# Substitutions in a minibinder against betainyl-CoA thioesterase

The surface this binder covered on betainyl-CoA thioesterase from Pseudomonas aeruginosa consisted of an exposed β-strand, a neighboring helix and the loops around them. The 67-residue minibinder laid its second strand along the target's strand and rested its first helix against the target's helix.

Target sequence: MSQVLTTYETPVLPEWVDYNGHLRDAFYLLVFSYATDALMAHIGLDSQNRDASGHSLFTLECHLNFLHEVKEGARVEVRTQLLGHDRKRLHIHHALYLPGSGQALALSEQMLLHVSLDGPRSAPFEGEVLARVEALAEAHRALPVPEGVGRVIGLPPVR

Starting binder: DKSFYIRFIIPKERPELLRGVAIGVLLIVMELLGGKRTKDTTIRSNFDYSIDDDNIYVDVYIYVKKN

Predicted complex (target, then binder):
């Protein structure tokens, strides 16, 4: 069976906790941002390749859940699954865990759009990036869909 | 339950700045909630991009629910 990616690992730093020694909500977000950057690097869109190609990923949607507190000094890891993709988009799921645990501490479900920064405008995945996206999709194809994925509970946006 | 709307205006010549908008928006929402940590909170956000001759506009809709 294929495995989700471990995209980021870190101890919870002293700078990231509140007066009770628990990870602040903002730093859950920072950790997930580092995980998204690692996913981008995994598919060939690291900082250098973004600069060289003029392409990046923009966020279209993000669904965050904070489930359990995390203490200063705990080691944590983000497990990332590619849930699906099309010509221009990635649907990803991040989950924060203590290593070896099956209990998620927080979740981040994201829809990302591939863009050319020359415009900017959406652009299809091509070349090596496309090949890596397709390889990751195949590696994750048989994985179960995480609980709560795709749940929509908000009202339509007011424009 | 609470909802927020924020528009970011980014100069067209600096499109690389858009990568950070998602994180910036969520940090702003945390400040608007008073920095209070709430277990079982769900945050959903949607980002709409539009462009004119001078600027890129990101319209961000944020929904916060305590489960």
């Amino acid at each position: 069976m294929s495995q989700v990616l471990t995209t980021y690992e870190t101890p919870v730093l002293p700078e990231w906790v509140d007066y009770n020694g628990h990870l602040r909500d903002a730093f859950y977000l920072l950790v997930f941002s580092y995980a998204t950057d690692a996913l981008m690097a995994h598919i060939g869109l690291d900082s250098q390749n973004r600069d060289a190609s003029g392409h990046s990923l923009f966020t279209l949607e993000c669904h965050l859940n904070f489930l359990h507190e995390v203490k200063e000094g705990a080691r944590v890891e983000v497990r990332t699954q590619l849930l699906g993709h099309d010509r221009k988009r990635l649907h990803i799921h991040h989950a924060l865990y203590l290593p070896g645990s099956g209990q998620a501490l927080a979740l981040s479900e994201q829809m990302l759009l591939h863009v050319s920064l020359d415009g900017p405008r959406s652009a299809p995945f091509e070349g090596e990036v496309l090949a890596r996206v397709e390889a990751l999709a195949e590696a994750h194809r048989a994985l179960p869909v995480p609980e709560g994925v795709g749940r929509v509970i908000g009202l339509p946006p007011v424009r | 339950d609470k909802s927020f709307y924020i528009r970011f205006i980014i100069p067209k010549e600096r499109p690389e700045l858009l990568r950070g908008v998602a994180i910036g928006v969520l940090l702003i929402v945390m400040e608007l909630l008073g920095g209070k940590r709430t277990k079982d909170t769900t945050i959903r956000s949607n980002f709409d991009y539009s462009i004119d001759d001078d600027n890129i506009y990101v319209d961000v809709y944020i929904y916060v629910k305590k489960n």

All structures and outcomes here were computed, not measured. Each candidate was made from the best design so far and ranked against it, and every substitution refers to the binder.

1. T42F was predicted to bind slightly more tightly than the start. On the binder's second strand, threonine had touched target H63 and hydrogen-bonded to N65. Phenylalanine gave up that bond but reached target I153 as well as H63, suggesting that extra nonpolar contact repaid the loss. T42F was carried forward.

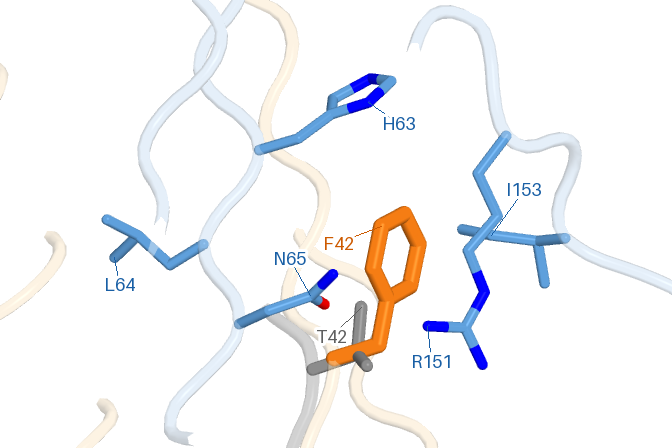
T42F near target H63, N65 and I153, with the old side chain gray, the new one orange and target residues blue. Throughout, dashed lines are the polar contacts of just the one model drawn; some don't hold up in repeat predictions, and the text doesn't count them.

2. Against the best design so far, T41I, S45L and K65Y together were modelled to bind about equally well. Binder I41 lost the backbone hydrogen bond to target F66, L45 traded a side-chain bond to target C62 for packing, and Y65 hydrogen-bonded to target R151. The binder also shifted. Gains and losses may have cancelled, and the set was not kept.

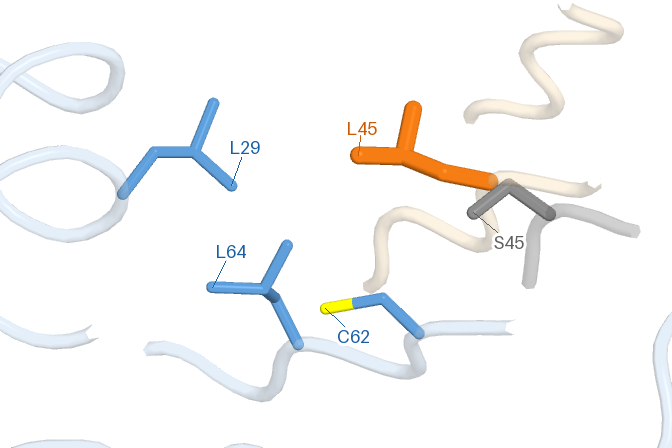
S45L with target L29, C62 and L64.

3. For R19Y, F47N and N67Y, the computed verdict was strongly detrimental. Binder R19 had formed a salt bridge with target D37, and binder F47 had lain against target T59 and L60, while the binder's terminal N67 had no stable partner. The candidate could not be placed reliably, and no single substitution could be blamed.

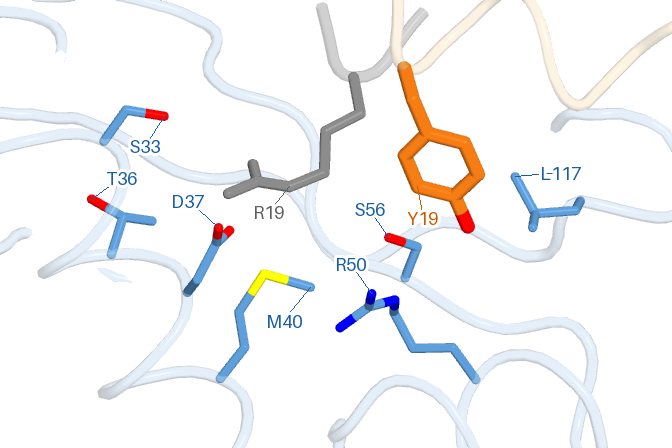
R19Y with target D37, M40 and R50.

4. R19K impaired predicted binding. From the binder's helix, lysine preserved the salt bridge to target D37 but lost arginine's contact with M40, and distant backbone bonds to target F66 disappeared. Positive charge alone apparently did not replace arginine's longer reach and broad, flat tip.

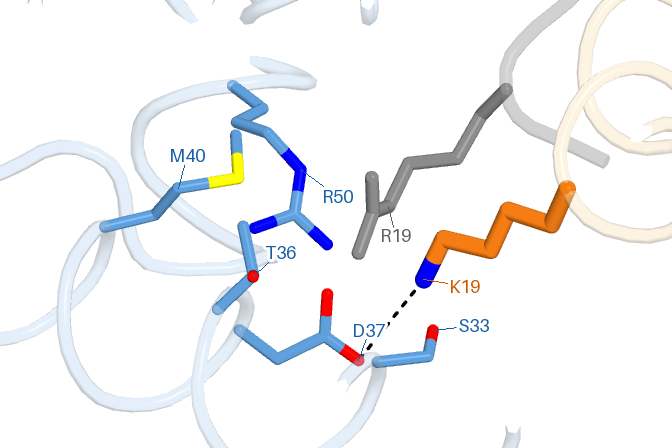
R19K beside target S33, D37 and M40.

5. R19M, at the same helix position, disfavored modelled binding. Methionine is long and flexible but has no charge to pair with target D37. That may have mattered, although the binder's placement was too uncertain to read new contacts.

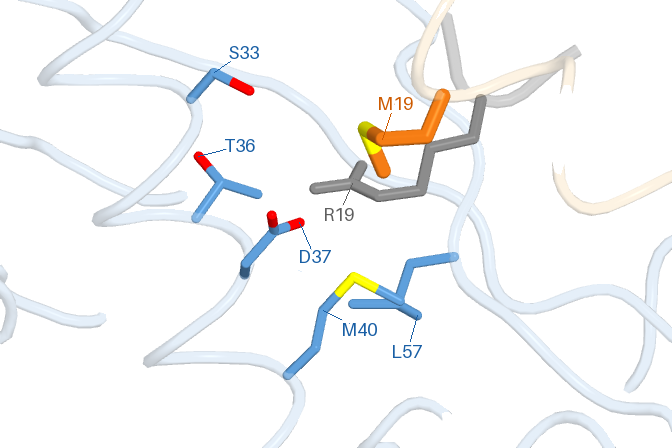
R19M beside target T36, D37 and M40.

6. The binder was changed by A22N, T38W and Y49S, and a large predicted impairment followed. Binder A22 had touched target T59, binder T38 had hydrogen-bonded to target D25, and binder Y49 had covered target F58, T59 and L60. Losing that aromatic ring was a plausible cause, but it was never tested alone, and no dependable arrangement emerged.

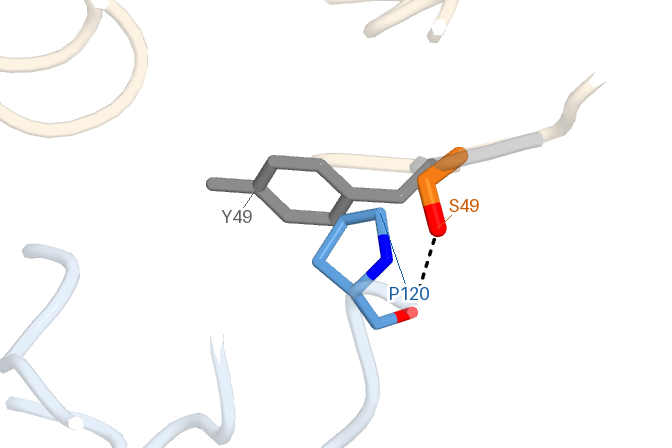
Y49S with target P120, the old binder overlaid on the new pose.

7. K36Y left expected binding on par with the best design so far. Lysine and tyrosine in this binder loop both only grazed target D25, so the position seemed to contribute little. New contacts from nearby binder T38 brought no clear benefit, and the substitution was dropped.

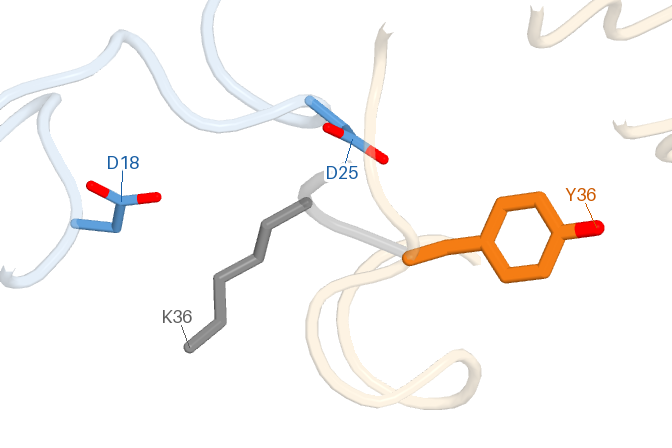
K36Y near target D18 and D25.

8. Compared with the best design so far, L26A was predicted to bind about as well. Leucine on the binder's helix had touched target L29, and alanine touched both that residue and the target's own A26. Contacts elsewhere rearranged, but a large side chain appeared dispensable here. Leucine stayed.

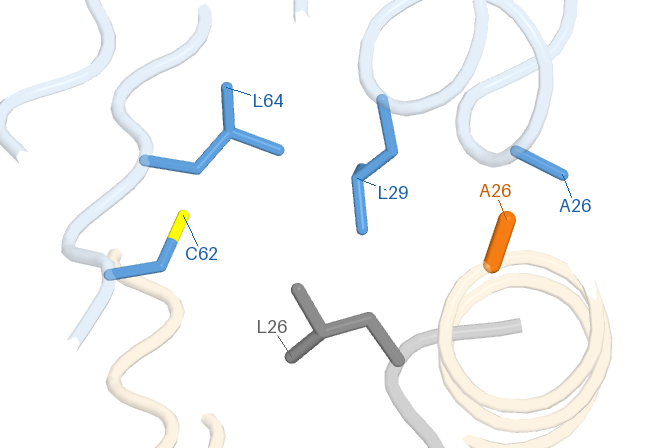
Binder L26A facing target A26, L29 and L64.

9. The computed verdict on E31W was detrimental. Glutamate on the binder's helix had only brushed target R24, and tryptophan found no lasting partner. Farther away, binder S45 lost a hydrogen bond to target C62, and binder Y49 lost contact with target L60. The local contacts did not explain the decline.

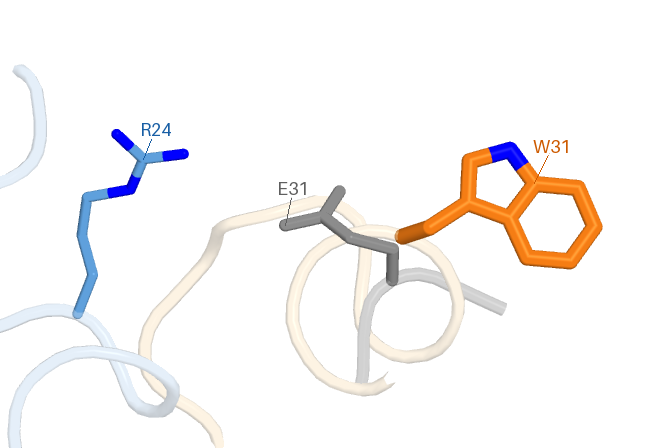
E31W with target R24.

10. R19Y, T41W and I43M together were expected to impair binding. Binder Y19 exchanged the salt bridge to target D37 for contacts with R50 and S56. Binder W41 and M43 kept their backbone bonds and added packing on target F66 and L29, respectively, while the binder moved. The result fitted a preference for arginine at 19 without isolating it.

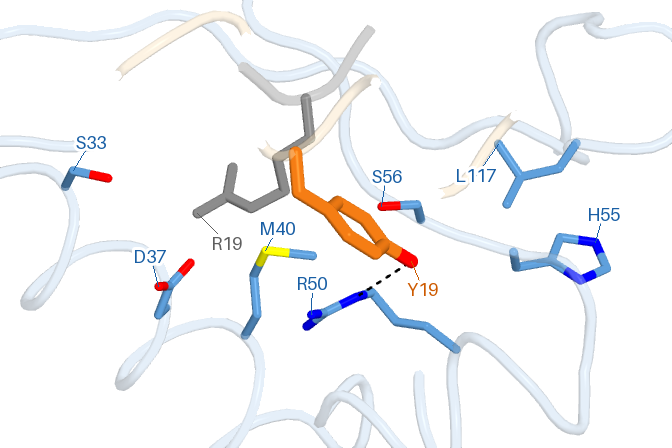
R19Y among target D37, R50 and S56.

11. K65N, on the binder's third strand, had a roughly neutral influence on predicted binding. Lysine had no consistent partner, whereas asparagine rested against target I153. A small polar group probably gained little from that nonpolar neighbor. The best design so far still carried only T42F.

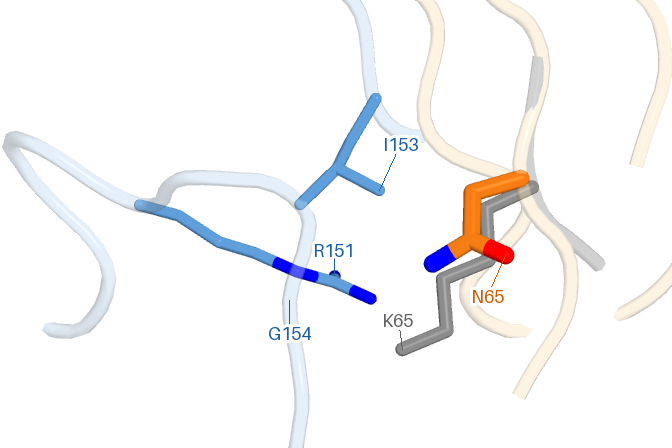
K65N near target R151, I153 and G154.

12. Changing the binder by S45M brought a large predicted enhancement. Serine had hydrogen-bonded to the backbone of target C62 through both its backbone and its side chain. Methionine kept the strand pairing and packed against C62, which lies near target L29 and L64. This nonpolar patch probably suited a flexible hydrophobic side chain. Leucine had brought no net gain in candidate 2, perhaps because of its branched shape or the accompanying substitutions. S45M was carried forward.

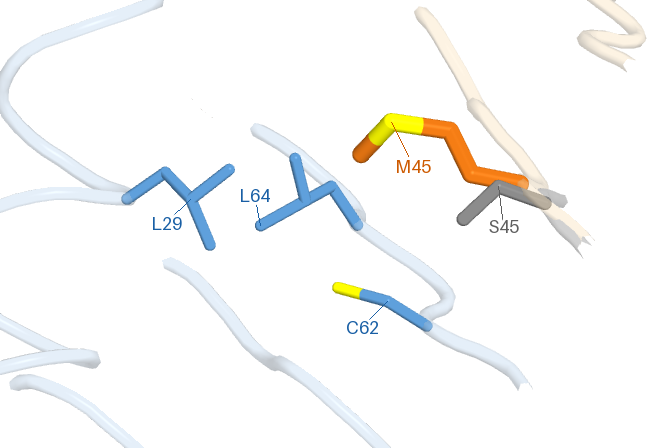
S45M with target L29, C62 and L64.

13. N46I was computed to be on par with the best design so far. On the binder's second strand, isoleucine lost asparagine's hydrogen bond to target E61 but still touched it and reached target V158. Packing may have offset the missing bond, and asparagine was retained.

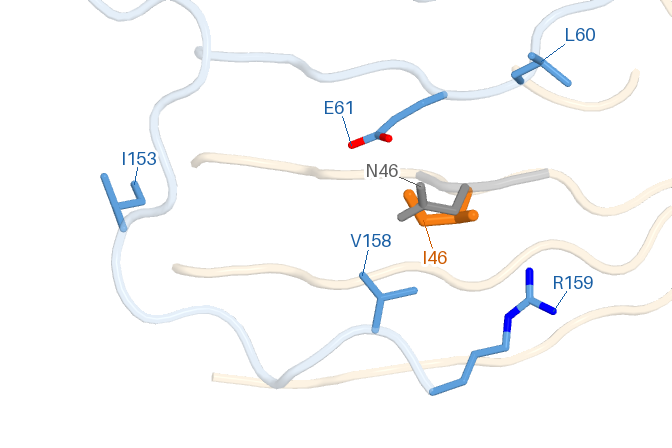
N46I beside target E61 and V158.

14. Relative to the best design so far, I51N was predicted to bind worse. Isoleucine, farther along the same strand, had leaned on target P120, while asparagine made no persistent contact. The binder's helix also lost contacts from L18 to target F58 and from I23 to target L29, though it gained others.

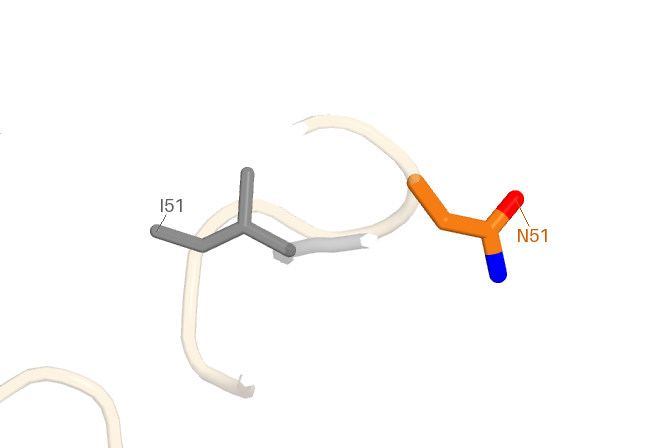
I51N, with the old binder overlaid on the new pose and no target residue close enough to draw.

15. For I51S, the modelled effect was inconsequential. Serine only skimmed target G119 and P120, so losing isoleucine's packing could not by itself explain the asparagine result. A new salt bridge from binder R37 to target D25 may have compensated. Isoleucine stayed.

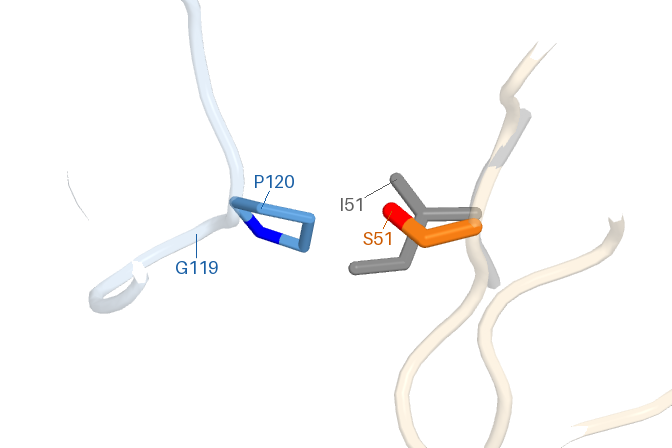
I51S near target G119 and P120.

16. L18V, A22G and D48E together improved predicted binding. On the binder's helix, valine touched target F58 as leucine had, and glycine, like alanine, scarcely reached target L29. Neither acid at binder strand position 48 held a target contact. Elsewhere, binder R19 gained hydrogen bonds to target S33, and binder T41 packed against target F66. Smaller side chains may have let the helix settle, but no substitution could be credited alone. All three were kept.

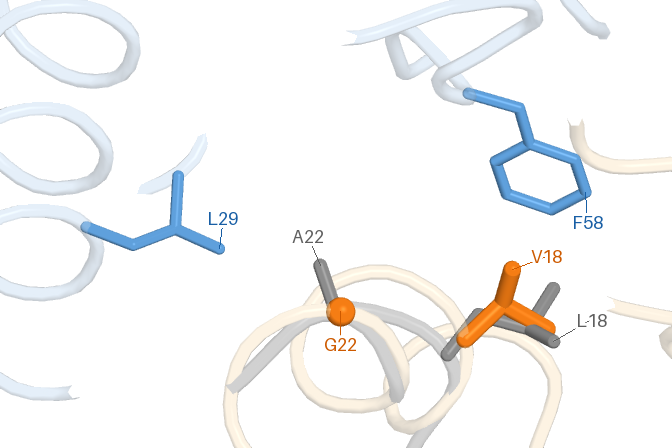
L18V and A22G with target L29 and F58.

The best design overall was candidate 16, which combined L18V, A22G, T42F, S45M and D48E. Its interface was modelled with confidence, and its predicted binding was far better than that of the start.

Final binder: DKSFYIRFIIPKERPELVRGVGIGVLLIVMELLGGKRTKDTFIRMNFEYSIDDDNIYVDVYIYVKKN

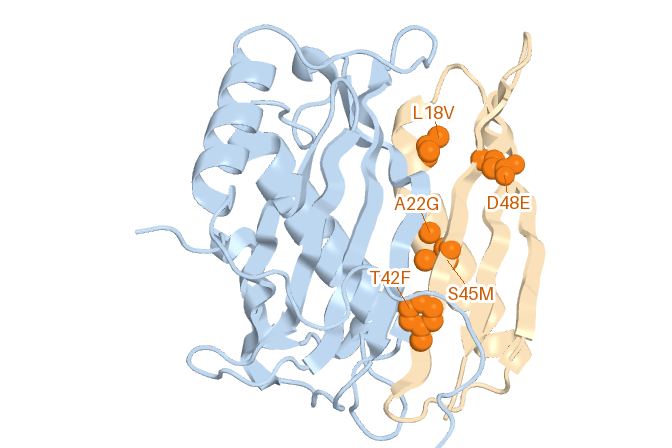
The final complex, with the target pale blue, the binder pale orange and side chains that differ from the start as orange spheres.

The predictions favored a binder strand that paired its backbone, through positions 40, 41, 43, 45 and 47, with target F66, L64, C62 and L60. Along that strand they strongly preferred methionine to serine at 45, against target C62, and slightly preferred phenylalanine at 42, against target H63 and I153. The binder's aromatic F47 and Y49 covered target F58 to L60. Candidates that made either one small and polar fared far worse, though always with other substitutions present.

On the binder's helix, the predictions favored arginine at 19, engaging target D37 and S33, and smaller residues at 18 and 22 when introduced together with E48. Binder positions 26, 36, 46 and 65 tolerated the alternatives tried. The computed results argued against replacing binder R19, even with lysine, and against tryptophan at 31 or asparagine at 51.